Side-chain replacements in a minibinder for PhnB

The target is the PhnB protein from Chitinophagaceae.

Target sequence: MKDELAFAVHLSFNGNCRQAFHYYQICFGGELTLQTLADTPLGVGMSKEMRRAVVWATLRNEYFNLVGSDLSDECNIVTGNSVSILIECSSFTERSRLINKLTGRNFCAMGNGNPLVNIVDIYRTSWLLSVHS

Starting binder sequence: SPDDELIDSTYLELEKSKDGSIIKGGLVEVVKRKDGKYAVVLLAFTENLKTGEYTEQRSPLFYDTRLEAKMVSRNLTKLIQREYRRLRNQ

All structures and binding outcomes here are computational predictions, and none has been measured.

1. With the starting binder as the parent sequence, what does the replacement L61A in strand 4 do?

Result: Predicted affinity is essentially unchanged. Binder Leu61 rests against target Gln35, which alanine only grazes, and binder Ile80 also loses contact with target Met46. The leucine's contact with this polar side chain seems to be worth little. The parent sequence stays.

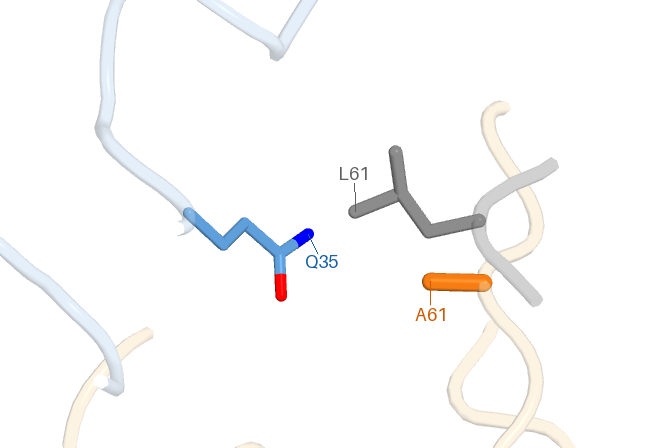
L61A beside target Gln35, with the old side chain in gray, the new one in orange and the target in blue. Each close-up shows one of several predicted models, with close polar atoms joined by dashes; the discussion ignores those that don't recur across predictions.

2. How does the binder fare with D64L+L79K, in a loop and helix 1 respectively?

Result: It is predicted to bind more weakly, and both replacements are dropped. Binder Asp64 only skims target Asp3, whereas Leu79 sits among target Leu37, Met50, Val55 and Leu71. The variant cannot be placed reliably, so its contacts are unknown. A charge in that hydrophobic patch is the likelier cause, although the round does not separate the two changes.

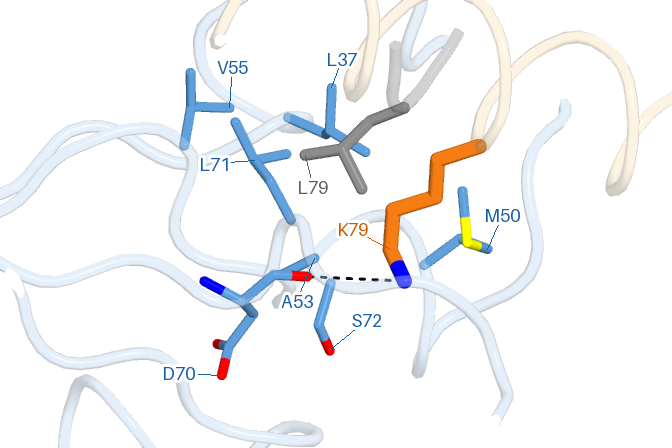
L79K with target Leu37, Met50, Val55, Leu71 and their neighbors.

3. What follows from G36A+L67V, in strand 3 and helix 1?

Result: The predicted effect is neutral, so neither is kept. Binder Gly36 has no lasting target contact, and alanine just reaches target Met1 and Asp3. Binder Leu67 leans on target Leu5, while valine merely brushes Glu4. Contacts with this end of the target appear to matter little.

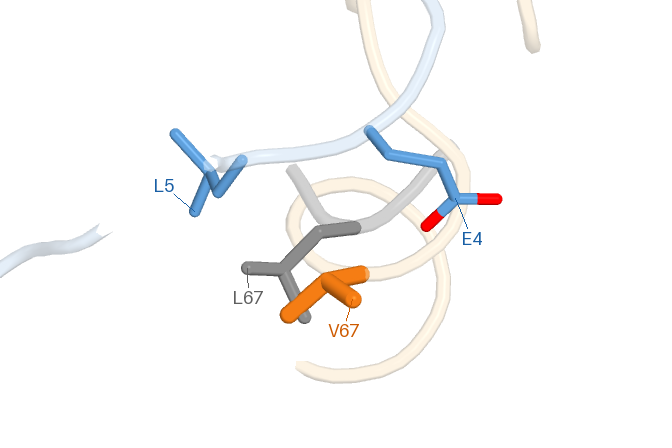
L67V near target Glu4 and Leu5.

4. Does L76I, which moves a side-chain branch in helix 1, make a difference?

Result: Predicted affinity rises sharply. Binder Leu76 contacts target Val55, and isoleucine keeps that contact while adding target Leu37. Its shape probably fits this hydrophobic surface better, even though binder Ala44, Asn75 and Leu79 lose contact with target Leu42, Leu71 and Leu37, respectively. L76I enters the parent sequence.

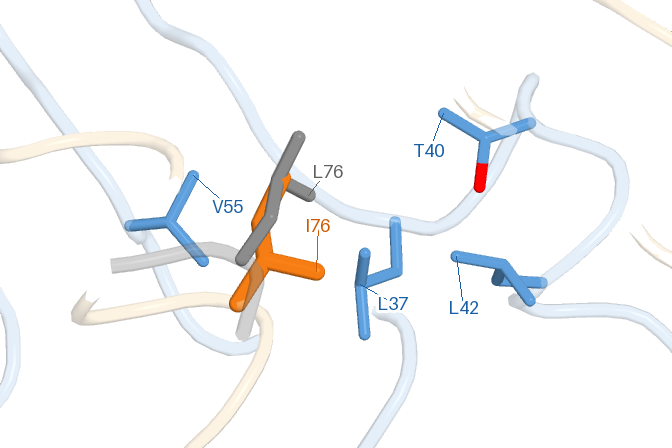
L76I with target Leu37, Thr40, Leu42 and Val55.

5. What happens with E29D+V31T in strand 2?

Result: The variant is about level with the parent sequence by the score and is not retained. Neither position engages the target consistently, before or after, which probably explains why a shorter acid and an added hydroxyl go unnoticed.

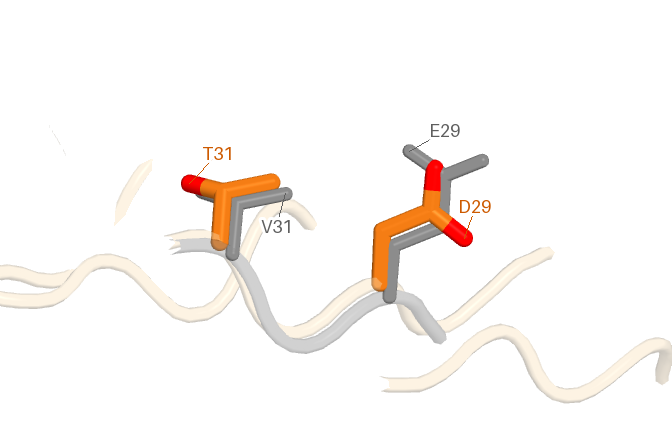
E29D+V31T, with no target residue near enough to be drawn.

6. How does an aromatic ring in helix 1, introduced by M71F, affect the design?

Result: The predicted effect is negative, and methionine stays. Binder Met71 lies against target Trp56, and phenylalanine contacts both Trp56 and His10. Elsewhere, binder Tyr63 meets target Trp56, Lys78 meets target Ser72, and Arg82 hydrogen bonds to the backbone of target Leu71. These gains do not explain the decline, and they show that added contacts need not improve a design.

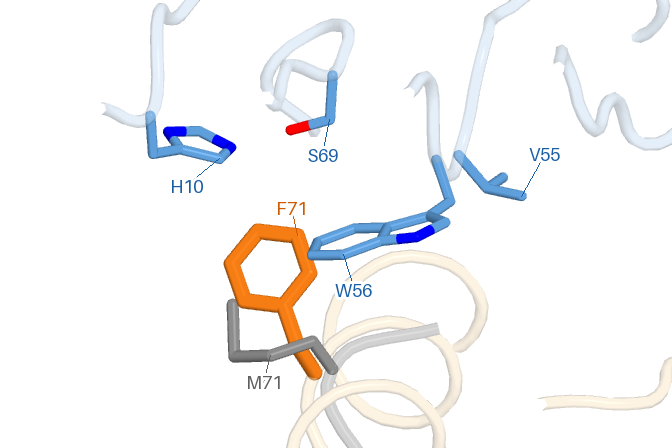
M71F with target His10, Val55, Trp56 and Ser69.

7. What comes of N75S, which shortens a polar side chain in helix 1?

Result: By the model, the variant is less likely to bind, so asparagine remains. Like Asn75, serine touches target Val55 and hydrogen bonds to its backbone. Binder Leu42 and Lys78 also gain contacts with target Pro41 and Leu71, respectively. No lost contact accounts for the outcome, though the longer amide may make the bond with better geometry.

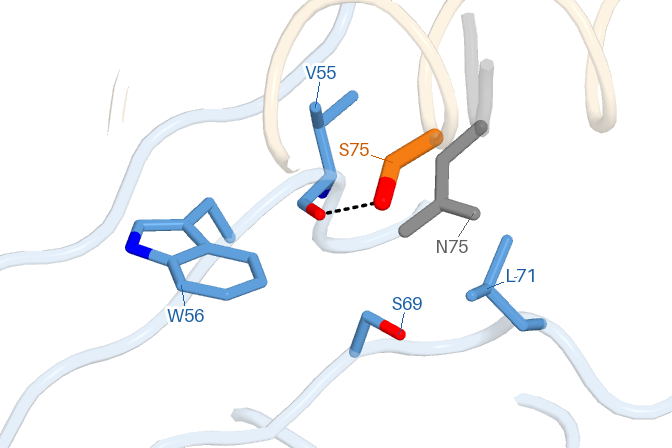
N75S with target Val55, Trp56, Ser69 and Leu71.

8. What does M71Y do, placing a ring with a hydroxyl in helix 1?

Result: Predicted affinity falls steeply, and the replacement is rejected. Tyrosine keeps methionine's contact with target Trp56 and adds packing and a hydrogen bond with His10. Binder Tyr63 gains contacts with target Gln35 and Trp56, and Glu83 bonds to target Ser47. The contacts again give no explanation. A rigid ring may fit less easily than methionine, and the hydroxyl may add a cost for shedding water.

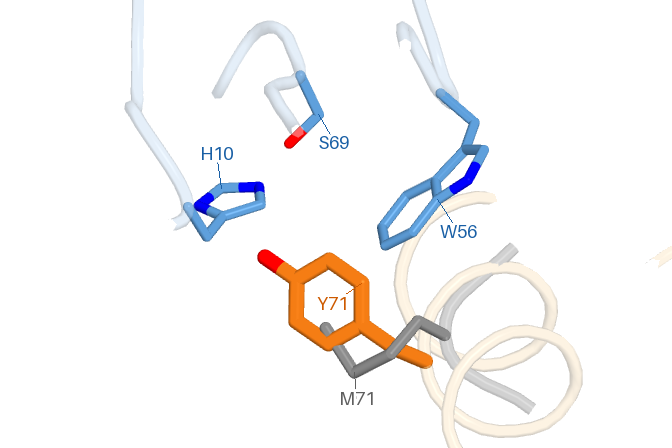
M71Y with target His10, Trp56 and Ser69.

9. How does L42Y in the binder's strand 3 compare with the parent sequence?

Result: It is predicted to bind about as tightly and is not adopted. Binder Leu42 contacts target Thr40 and Leu42, and tyrosine adds target Pro41 and a hydrogen bond to Gln35. The contacts lost in round 4 return, but binder Ile76 loses target Leu37, so gains and losses may cancel.

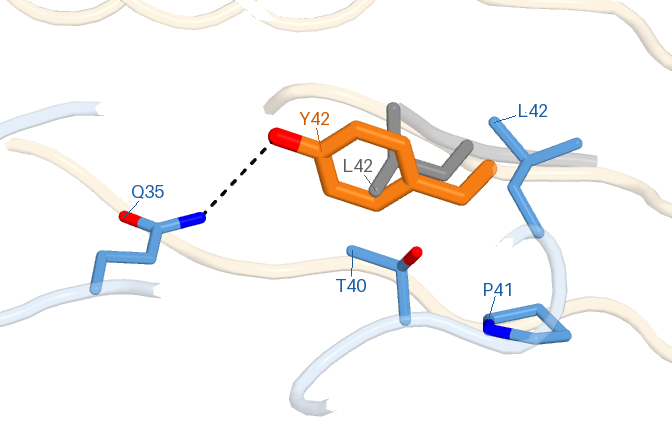
Binder L42Y with target Gln35, Thr40, Pro41 and Leu42.

10. What is the effect of E68G in helix 1?

Result: The variant is predicted to bind far more weakly. Binder Glu68 lies against target Trp56 and forms a salt bridge with Arg60. Glycine loses the bridge and hardly reaches the ring, while binder Leu42 gains target Pro41. The missing charge pair and packing probably explain the drop, and glycine may also loosen the helix. Glutamate stays.

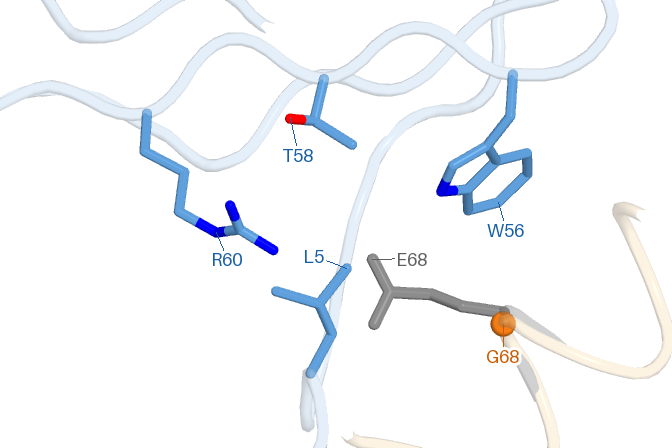
E68G with target Leu5, Trp56, Thr58 and Arg60.

11. Does K78R, an exchange of positive side chains in helix 1, change the prediction?

Result: Predicted affinity holds steady, and lysine is retained. Binder Lys78 has no persistent partner, and arginine only grazes target Leu71. Binder Leu79 picks up target Leu37 and Ala53 without evident benefit. Position 78 seems peripheral.

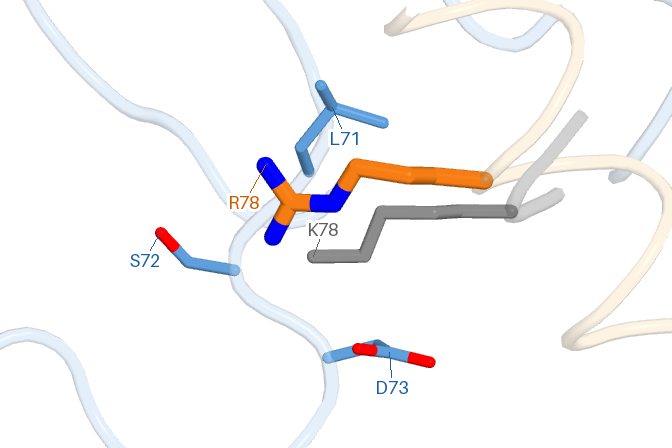
K78R near target Leu71, Ser72 and Asp73.

12. What happens when N75W puts an indole in helix 1?

Result: The variant is inferior by the score and is set aside. Tryptophan reaches target Trp56 and Leu71 but gives up asparagine's packing and backbone hydrogen bond with target Val55. Together with round 7, this suggests that the site needs both a hydrogen-bonding group and a side chain of suitable size.

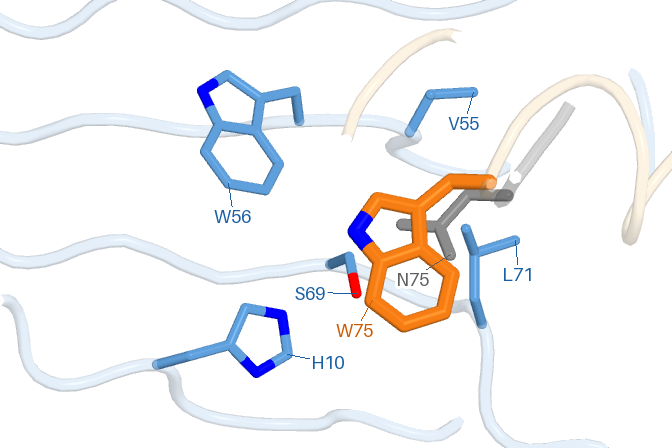
N75W with target His10, Val55, Trp56, Ser69 and Leu71.

13. How does the design respond to I80T in helix 1?

Result: It is predicted to bind more tightly. Binder Ile80 contacts target Leu42 and Met46, and threonine keeps only Met46. Meanwhile, binder Leu42 gains target Pro41, Leu79 gains target Leu37, and Glu83 hydrogen bonds to the backbone of target Ser47. A smaller, more polar residue may let the helix settle against this target loop. I80T joins L76I in the parent sequence.

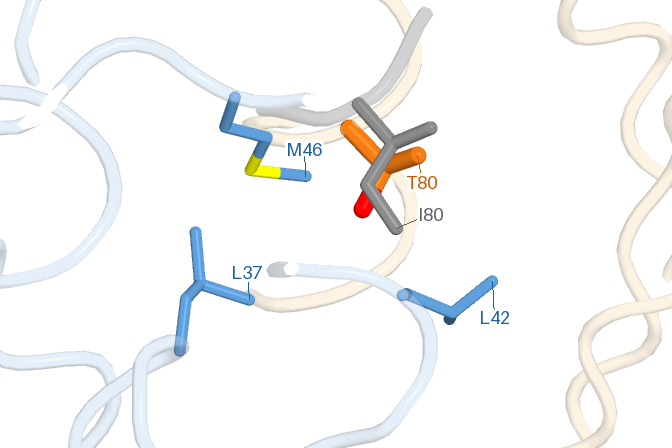
I80T with target Leu37, Leu42 and Met46.

14. What does Q57A in strand 4 do?

Result: By the model, binding is about as likely as before. Binder Gln57 rests on target Pro41, which alanine scarcely reaches, and binder Leu42 loses target Leu42. Both contacts appear dispensable here, and the parent sequence is unchanged.

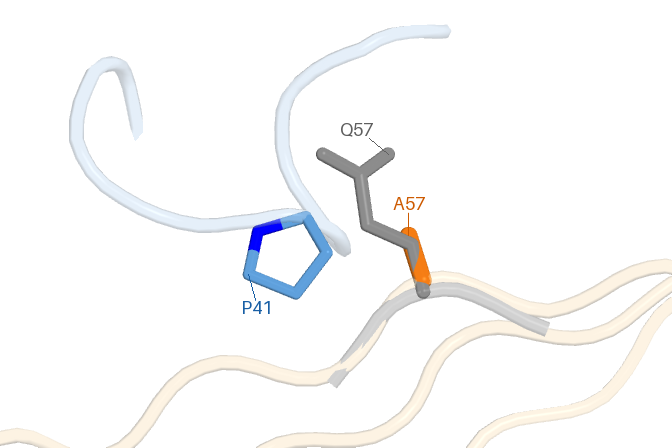
Q57A beside target Pro41.

15. What follows when L43F+R74Y adds rings to strand 3 and helix 1?

Result: The predicted effect is negligible, and neither is carried forward. Before and after, binder position 43 only brushes target Leu42, and position 74 only brushes target Leu71. The rings probably lie too far to the side to add useful packing.

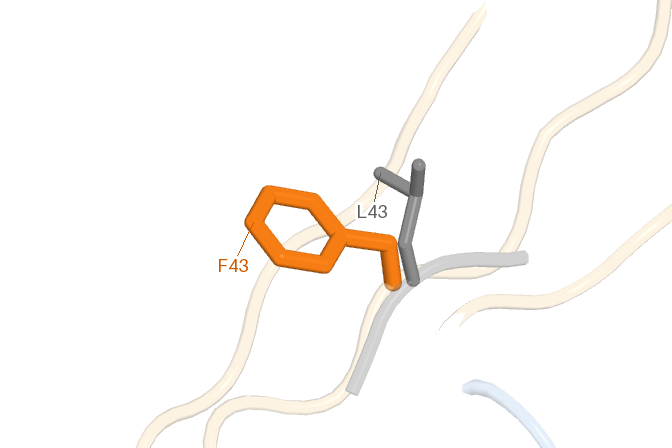
L43F, with no target residue close enough to be drawn.

16. How does L79R in helix 1 fare?

Result: Predicted affinity falls, so leucine stays. Arginine preserves the contacts of binder Leu79 with target Leu37 and Met50, adds Ala53, and hydrogen bonds to the backbone of target Asp70 and Leu71. Binder Arg82 also gains a salt bridge with target Glu74. The cost of a charge among hydrophobic residues plausibly outweighs these bonds, in keeping with the lysine of round 2.

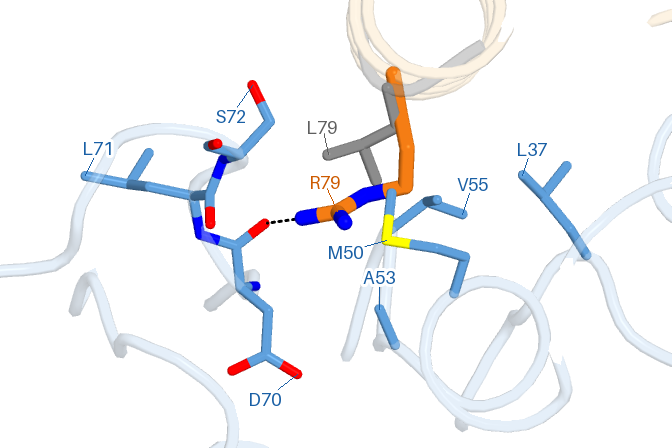
L79R with target Leu37, Met50, Ala53, Asp70, Leu71 and their neighbors.

17. What does M71F do in a parent sequence that carries Thr80?

Result: The variant roughly ties with the parent sequence by the score and is not kept. Phenylalanine again adds target His10 to methionine's contact with Trp56. Binder Tyr63 gains packing with target Gln35 and Trp56 and a hydrogen bond to Gln35, while binder Leu42 and Leu61 lose target Leu42 and Gln35, respectively. Compared with round 6, this suggests that the ring's cost depends on the surrounding sequence.

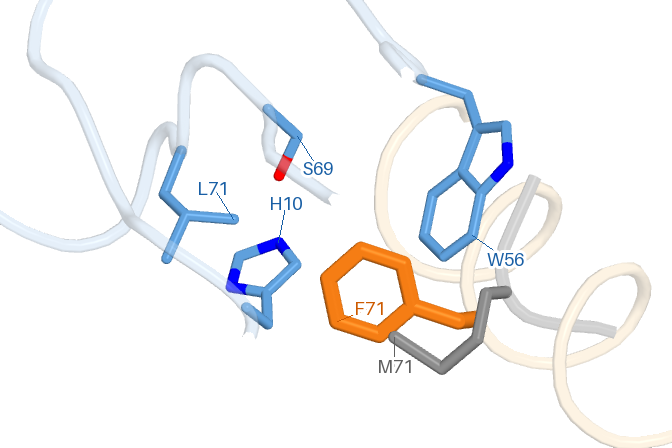
M71F with target His10, Trp56, Ser69 and Leu71.

18. What is the outcome of L42I+R82V, in strand 3 and helix 1?

Result: The pair is superior by the score and enters the parent sequence. Binder Ile42 touches target Thr40, Pro41 and Leu42, as leucine does. Binder Arg82 contacts target Ser72 and forms a salt bridge with Asp73, whereas valine only skims these and Met50. Elsewhere, binder Ala44 gains target Leu42, and Tyr63 gains packing and a hydrogen bond with target Gln35. The binder's sheet may sit better, but neither replacement can be credited alone.

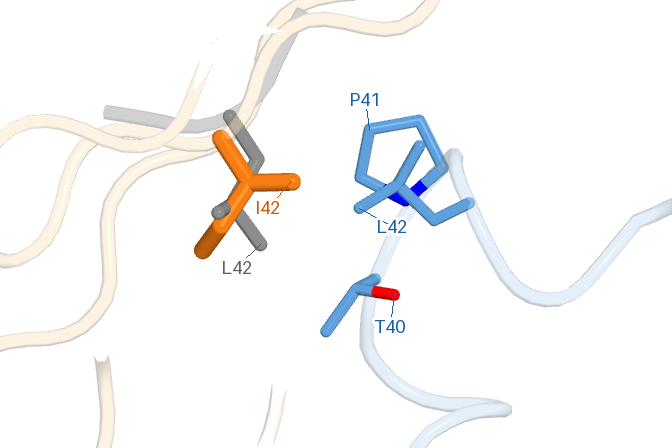
Binder L42I with target Thr40, Pro41 and Leu42.

19. Does Y84T, toward the end of helix 1, alter the prediction?

Result: Predicted affinity hardly moves, and tyrosine is retained. Binder Tyr84 lies against target Met46, while threonine makes no stable contact. The ring may be redundant because binder Thr80 and Glu83 also touch that methionine in the parent sequence.

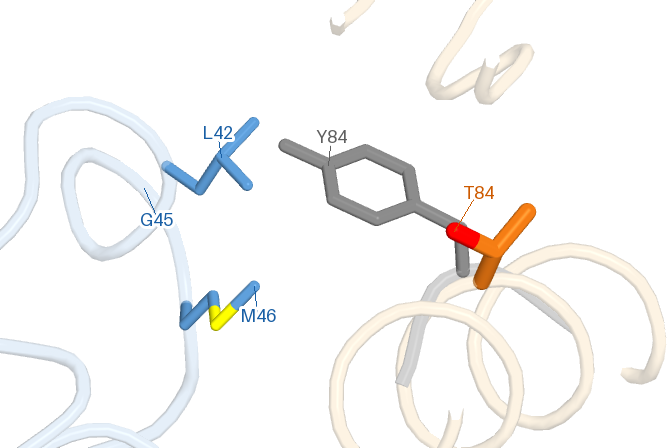
Y84T near target Leu42, Gly45 and Met46.

The best design carries L42I+L76I+I80T+R82V. It is far superior to the starting binder by the score, and its interface is predicted with confidence.

Final binder sequence: SPDDELIDSTYLELEKSKDGSIIKGGLVEVVKRKDGKYAVVILAFTENLKTGEYTEQRSPLFYDTRLEAKMVSRNITKLTQVEYRRLRNQ

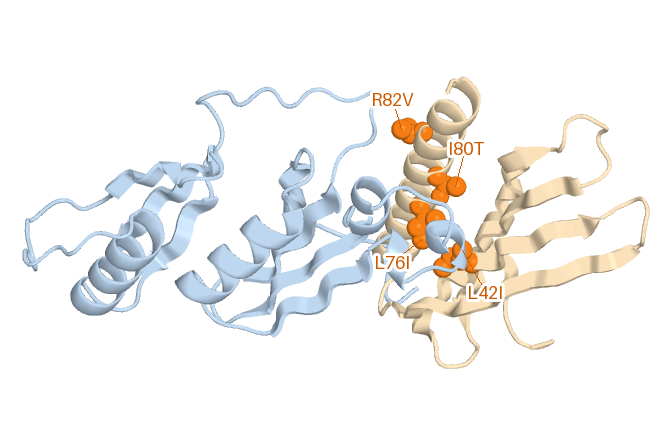
The final complex, with the target in pale blue, the binder in pale orange and the side chains that differ from the start as orange spheres.

The predictions favor a binder whose helix 1 covers the target's hydrophobic Leu37, Met50 and Val55 with aliphatic side chains: isoleucine at position 76 and leucine at 79. Beside them, they favor specific polar partners, namely glutamate at 68 for target Arg60 and Trp56, and asparagine at 75 for the backbone of target Val55. Flexible methionine at 71 suits target Trp56, and threonine is preferred to isoleucine at 80, next to target Met46.

On the binder's sheet, the favored design sets Ile42 and Ala44 against the target loop around Pro41, and Tyr63 against target Gln35. The support for Ile42 comes only in combination with Val82. Binder positions 57, 61 and 84 touch the target, but each accepts a smaller side chain at little predicted cost.

The predictions argue against a positive charge at binder position 79, glycine at 68, serine or tryptophan at 75, and tyrosine at 71, where phenylalanine is neutral at best. They favor side chains matched in shape and polarity to their patch of the target over larger ones that simply touch more of it.